# Reading the interface of a minibinder against a viral deaminase domain

The target is a CMP/dCMP-type deaminase domain-containing protein from Caudoviricetes: MRCDLKELPLALDQAEHIMASVFTLAASSKSKRRATAALLIHFHNGFPTIVSSGVNGTEPGTSNVMENDDLTLSLNTVIHAEENCLNRMEEYSLWANEEDILFCTDSPCPNCLAYLECEGVKTVVYAREYRLTDHLDASDIKMFCLDMKSVEHRMLRGIERMNEVIATTPASE

The starting design is a 78-residue minibinder: MKERILSFAYRESKKLGFKVINARYDEKTEIIRVRVQDKNGKPLAMKVARDGKFKISSKTPSFVELLKRLLQFFKDNN

Predicted complex (target, then binder):
Amino acid sequence: MRCDLKELPLALDQAEHIMASVFTLAASSKSKRRATAALLIHFHNGFPTIVSSGVNGTEPGTSNVMENDDLTLSLNTVIHAEENCLNRMEEYSLWANEEDILFCTDSPCPNCLAYLECEGVKTVVYAREYRLTDHLDASDIKMFCLDMKSVEHRMLRGIERMNEVIATTPASE
Amino acid sequence: MKERILSFAYRESKKLGFKVINARYDEKTEIIRVRVQDKNGKPLAMKVARDGKFKISSKTPSFVELLKRLLQFFKDNN
């Protein structure tokens, strides 16, 4: 069910920083239409640890082509970022804890939502909402939609801060 | 084993009235994941390891029966 951000189980700025990292990971996607990514995060003493990750793509060892020739639809061989994230957990015999939070760029589709329910994920945070939203409200998983402009601001602030450090470092002569 | 358990999962899912979306088996970790739709088109998923650990998205009788058949398959093929 989609929840108010006041109910978010972590600080809003921390969630925005984590989502900024998810969008950076999404940039590695081979998708020509829409790059997506997911991180499954465990918090230990408030510190986020990446349990698993995924970007949208094809099965390992298959074609990297993700769209038809005119880019009007995604090919049926494409695996969503959430699915790739959970599939990687199988490869390492990992199982989600109820406290783990899935951060993904986009709201989960119905099939990915079933995977998340199966895994026992109780909380999902995303920043872009697809037009299909009715299934999000019917789920017991708590869904939080971040403001995309706020996430973008965090990414730009990070770059600005990095450049400030570089600019104040004495030039090597 | 991969072909056998996947064929079994597809066959038993159909017998129990599910439309199979897909199934995956990881040979190294010996975990199968099955995705189906029920009669109403609702997606359901389960994750089952050879050692008996499992998670399921629904506890409806037919879906629990599918789980039991997969667990038994692992026992019969250990």

The site on the target spans two helical stretches and the loop between them. One stretch carries N87 and the acidic E83, E90 and E91, the loop presents S93, L94 and W95, and the other stretch runs from P110 through Y115 and C118 to E119. The binder faces this surface with four strands and their adjoining loops.

Every structure and outcome here is computed, and nothing has been measured. Each round makes one or two substitutions in the best binder so far, called the reference, and is judged against it.

## Round 1: I31Y and A45I

What happens to predicted affinity when I31Y and A45I are introduced into the binder? It falls, and the starting design remains the reference.

Binder I31, on strand 2, rests against target S93, while A45, on strand 3, meets target Y115 and C118. The variant cannot be placed reliably on the target, so its contacts are unknown. Both new side chains are larger, which suggests crowding, but either could be responsible.

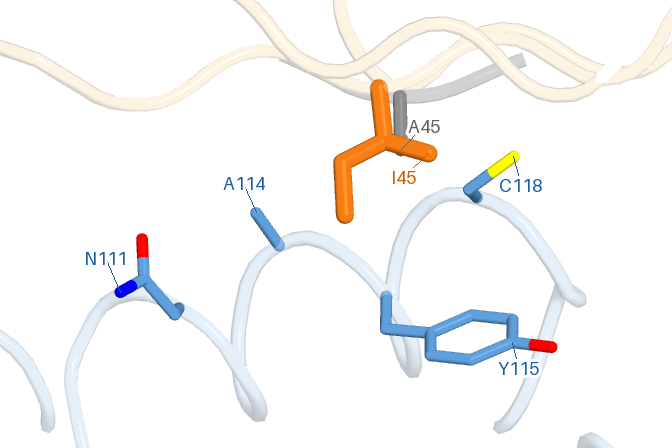
A45I beside target N111, A114, Y115 and C118, with the old side chain gray, the new one orange and target residues blue. Dashes in these pictures mark polar contacts in a single prediction; the description keeps to bonds found in a majority of the models.

## Round 2: K53R

Would you expect K53R to loosen the binder's modelled hold on the target? No, the predicted hold is about the same, and the reference keeps its lysine.

On strand 4, lysine and arginine both lie against target W95. Each is long and positively charged, a reasonable partner for an aromatic ring.

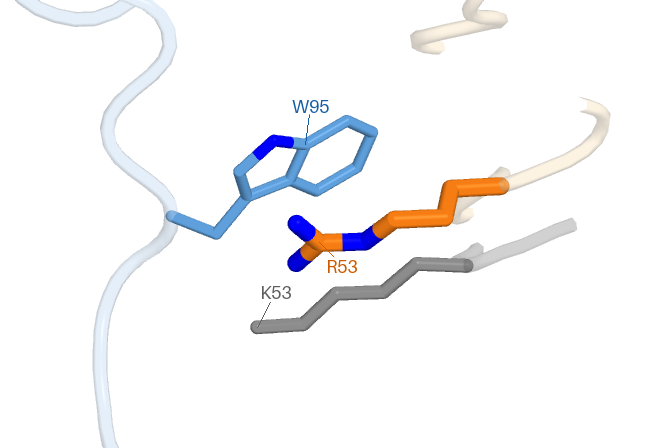
K53R next to target W95.

## Round 3: A45F

Could A45F cost the binder some of its predicted grip? Yes, the computed grip loosens sharply, so A45 stays.

The alanine's methyl group sits against target Y115 and C118. With phenylalanine, no dependable bound arrangement emerges, probably because there is too little room for a ring between strand 3 and the target helix.

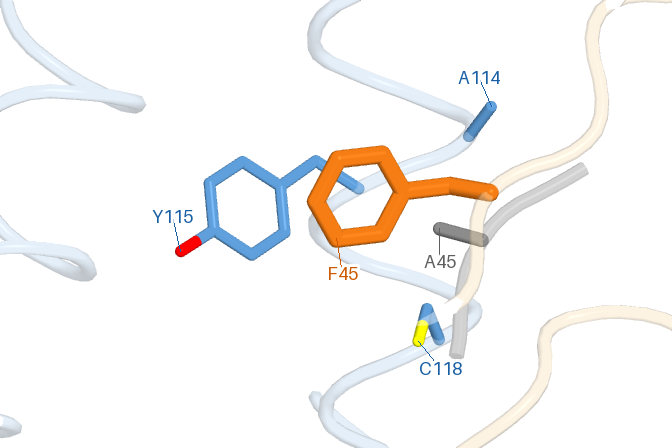
A45F with target A114, Y115 and C118.

## Round 4: R33E

Does R33E improve predicted binding? No, the variant is expected to bind far worse and is set aside.

Binder R33, on strand 2, forms a salt bridge with target E90 and leans on Y115. The glutamate variant has no trustworthy placement. Reversing the charge removes the basis for that bridge and likely adds repulsion from the acidic helix.

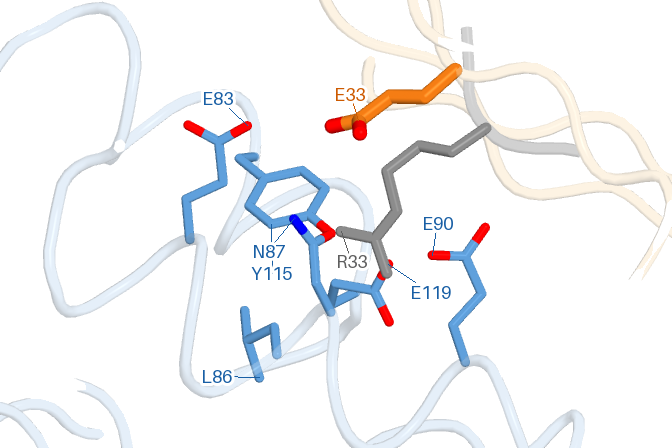
R33E among target E83, N87, E90 and Y115.

## Round 5: D26W

How does predicted affinity respond when D26W enters the binder? It rises, and this variant becomes the reference.

On strand 1, D26 touches only target E91, another acid, whereas W26 spreads across target N87, E90 and E91. Elsewhere, binder K47 gains a salt bridge to target E90 and binder K55 gains one to target E119, while binder R24 and R33 lose their packing against target N87 and E90, respectively. The benefit may come from removing a negative charge, adding nonpolar surface, or both.

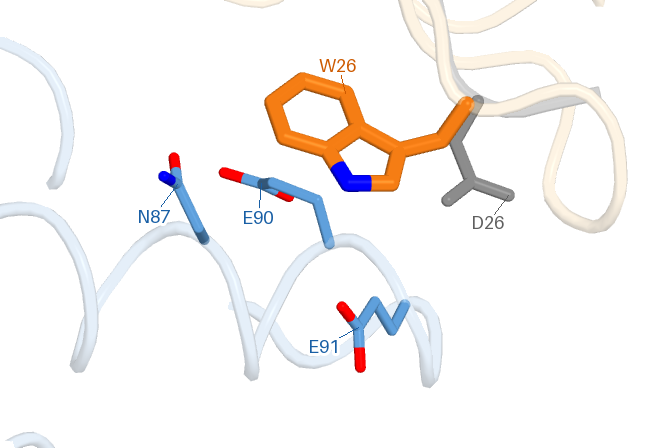
D26W alongside target N87, E90 and E91.

## Round 6: K47N and F54A

Would you expect K47N with F54A to loosen the modelled hold? Yes, the predicted hold loosens greatly, and neither substitution is kept.

Binder K47, on strand 3, forms salt bridges with target E90 and E119, hydrogen bonds to the L94 backbone and lies against W95. Binder F54, on strand 4, only grazes that tryptophan. The variant yields no reliable complex. A short, neutral asparagine cannot make the salt bridges, but losing the phenylalanine might also disturb the binder's fold, and this round cannot separate the two.

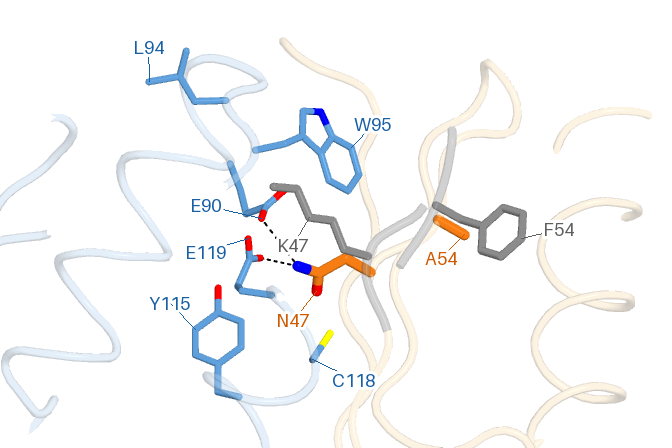
K47N and F54A near target E90, L94, W95 and E119.

## Round 7: K47W

Could K47W cost the binder some of its computed grip? Yes, the predicted grip is far weaker, so the reference stands.

This time position 47 changes alone, and the binder's placement again becomes uncertain. Tryptophan offers plenty of surface but no positive charge for target E90 and E119, and its bulk may also fit poorly between them.

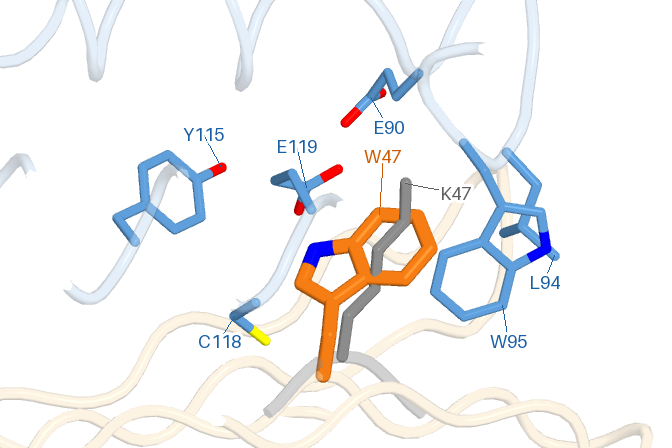
K47W amid target E90, L94, W95 and E119.

## Round 8: W26L

Is the binder predicted to bind better with W26L? No, modelled binding stays about the same, and W26 is retained.

Leucine keeps the contacts with target E90 and E91 but gives up N87, which binder R24 now hydrogen bonds to. The salt bridges gained in round 5 disappear, as does the contact of binder T29 with target Y92. This suggests that the earlier improvement depends on neither an aromatic ring nor those bridges, and more on trading aspartate for an uncharged, nonpolar side chain.

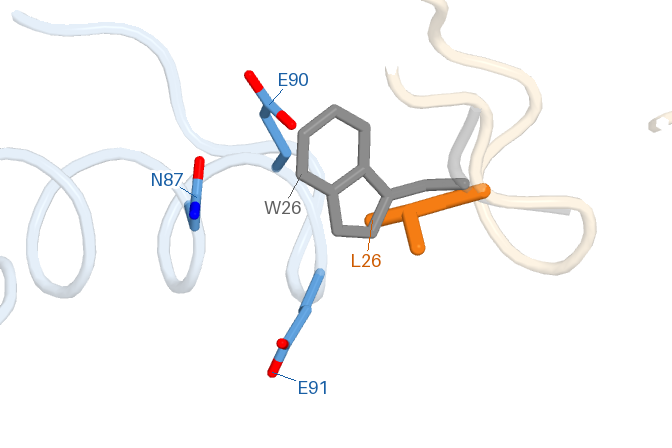
W26L facing target N87, E90 and E91.

## Round 9: L44Y

What does L44Y do to predicted affinity? It holds about steady, and the reference is unchanged.

Either side chain at this strand 3 position only brushes target A114. Binder N22 and Q37 gain hydrogen bonds to target E83 and N111, respectively, and binder P43 reaches target A114, while binder K55 loses its salt bridge to target E119. New contacts in a model need not add up to a better design.

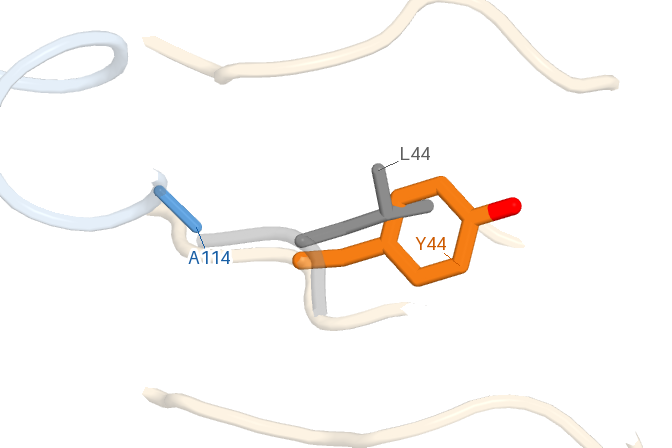
L44Y near target A114.

## Round 10: K47Q

Would you expect K47Q to loosen the predicted hold? Yes, the modelled hold loosens drastically, and K47 stays.

Glutamine is fairly long and can donate a hydrogen bond, as the lysine does to the backbone of target L94. Even so, the variant finds no convincing position on the target, which points to the charge between target E90 and E119 as the missing ingredient.

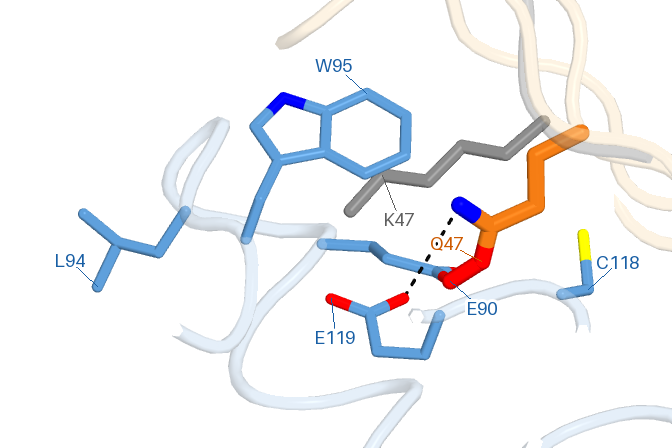
K47Q with target E90, L94, W95 and E119.

## Round 11: T29K

Could T29K take away some of the binder's predicted grip? Yes, much of the computed grip goes, and the substitution is dropped.

From a binder loop, T29 hydrogen bonds to the backbone of target E90 and nestles against E91, Y92 and S93. The lysine variant's complex is too uncertain to read. Despite the nearby acids, a long cation apparently cannot replace a compact side chain that fits close to the backbone.

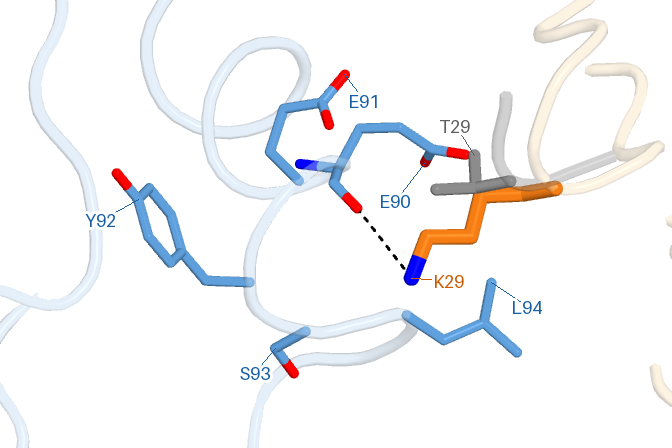
T29K beside target E90, E91, Y92 and S93.

## Round 12: K47M and F54L

Do K47M and F54L together improve predicted binding? No, the variant is expected to bind far worse, and neither is carried forward.

No dependable complex is available to show new contacts. Methionine resembles lysine in shape but cannot form salt bridges with target E90 and E119. That fits the other results at position 47, although an effect of F54L, at the fringe of target W95, cannot be excluded.

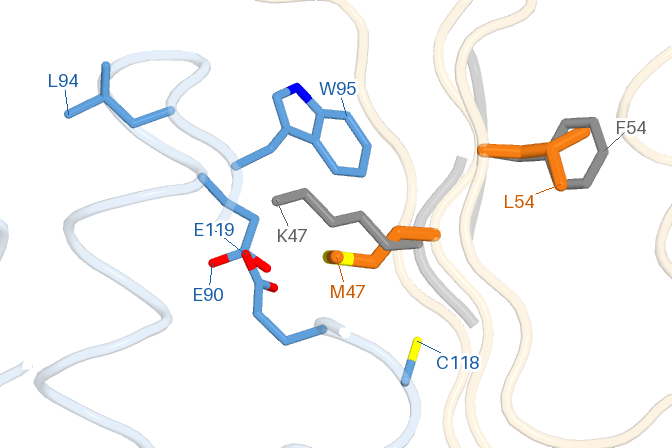
K47M and F54L near target E90, W95 and E119.

## Round 13: M46V and K53R

What happens to predicted affinity when M46V and K53R arrive together? It rises greatly, and both pass into the new reference.

Binder R53 keeps the lysine's contact with target W95 and adds a hydrogen bond to S93. On strand 3, binder position 46 hardly reaches target C118 before or after. The new bond is a tempting explanation, but K53R alone makes little difference in round 2, before D26W, and M46V is never tried alone. The credit belongs to the pair in this setting.

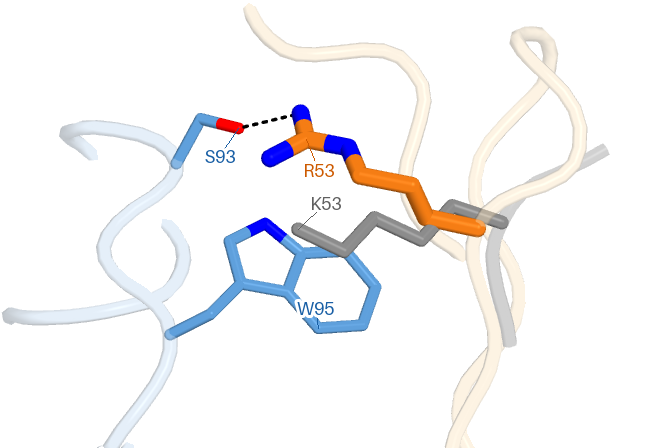
K53R with target S93 and W95.

## Round 14: R53V

Would you expect R53V to loosen the modelled hold? Yes, the predicted hold is far looser, so R53 remains.

Valine still touches target W95 but loses the hydrogen bond to S93, and binder A45 loses contact with target Y115. Touching the tryptophan seems insufficient, and the reach or charged tip shared by lysine and arginine probably matters.

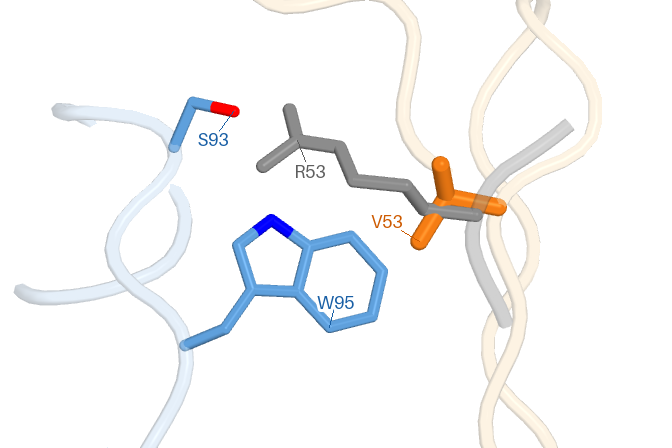
R53V next to target S93 and W95.

## Round 15: R35L

Could R35L cost the binder some of its predicted grip? No, the computed grip tightens, and L35 joins the reference.

On strand 2, R35 lies against target N111 and Y115 and hydrogen bonds to the latter. Leucine touches both without that bond, and binder A45 gains contact with target A114. A compact nonpolar side chain may let the strands settle more snugly against this helix.

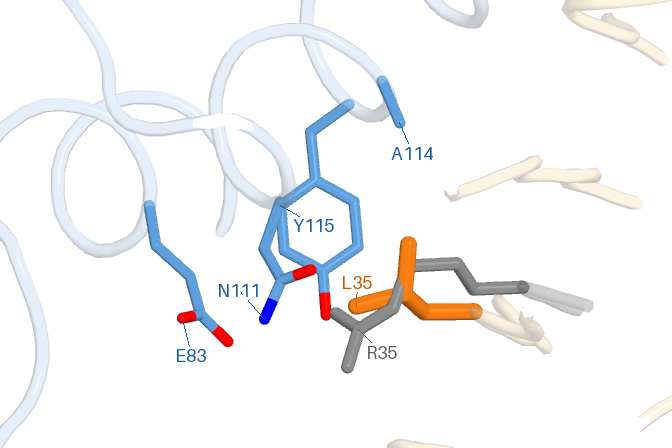
R35L among target E83, N111, A114 and Y115.

## Round 16: L35Y

Does L35Y make for better predicted binding? No, modelled binding is far worse, and the leucine stays.

Tyrosine keeps the contacts with target N111 and Y115 and even hydrogen bonds to N111, while binder K55 gains a salt bridge to target E119. However, binder P43 shifts from target P110 and N111 to A114, which binder A45 no longer touches. The rigid ring plausibly upsets the neighbouring packing in a way that leucine and the flexible arginine avoid.

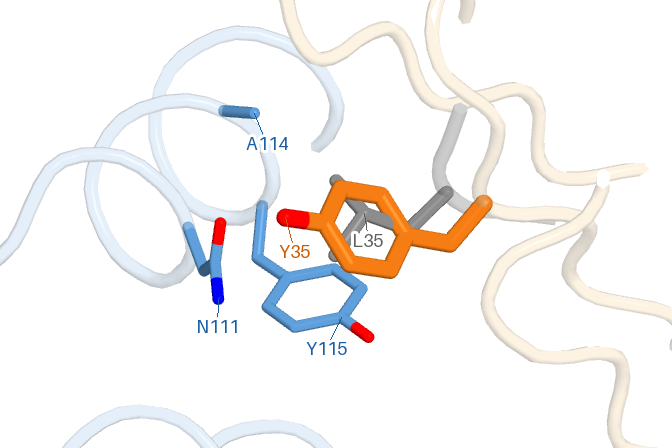
L35Y against target N111, A114 and Y115.

## Round 17: I56V

What becomes of predicted affinity when I56V is introduced? It holds roughly steady, and the reference keeps I56.

On strand 4, both side chains merely skim target E117 and C118, so removing a methyl group changes little at the interface.

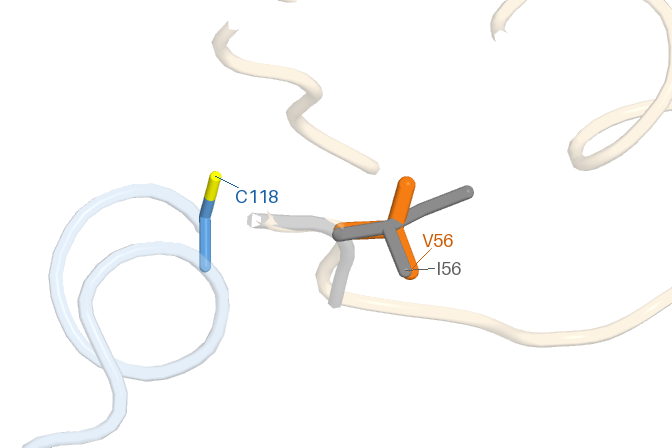
I56V near target C118.

## The resulting design

The best design overall is the reference from round 15. It carries D26W, R35L, M46V and K53R, is predicted to bind far better than the start, and has a confidently modelled interface.

Its sequence is: MKERILSFAYRESKKLGFKVINARYWEKTEIIRVLVQDKNGKPLAVKVARDGRFKISSKTPSFVELLKRLLQFFKDNN

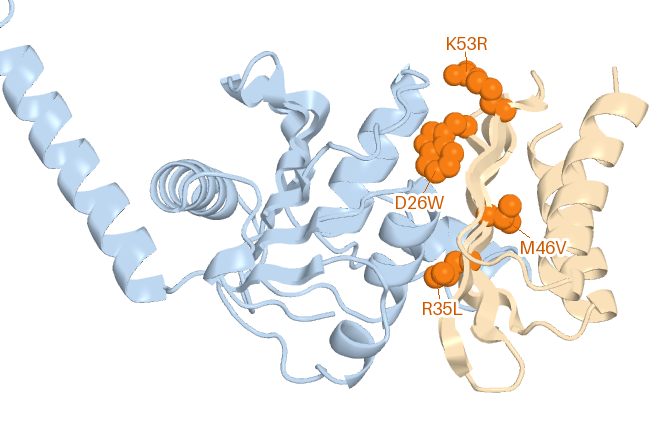
The whole final complex, with the target pale blue, the binder pale orange and the side chains that differ from the start as orange spheres.

## What this target wants from a binder

The predictions favor positive charge placed precisely against the target's acids. Binder K47 bridges target E90 and E119, and every variant with a neutral residue there fares far worse. Binder R33, paired with target E90 at the start and E83 in the final model, should not turn acidic. Beside target S93 and W95, position 53 is best served by a long, basic side chain, with arginine accompanied by V46 in the best design.

Around these charges, the predictions favor a close fit: tryptophan or leucine at binder position 26 over target E90 and E91, leucine at 35 against target N111 and Y115, a small alanine at 45 against target Y115 and C118, and threonine at 29 for the backbone of target E90. They argue against aspartate at 26, lysine at 29, tyrosine at 35, bulk at 45 and valine at 53. Positions 44 and 56 lie at the margin of the interface, where the substitutions tried make little predicted difference.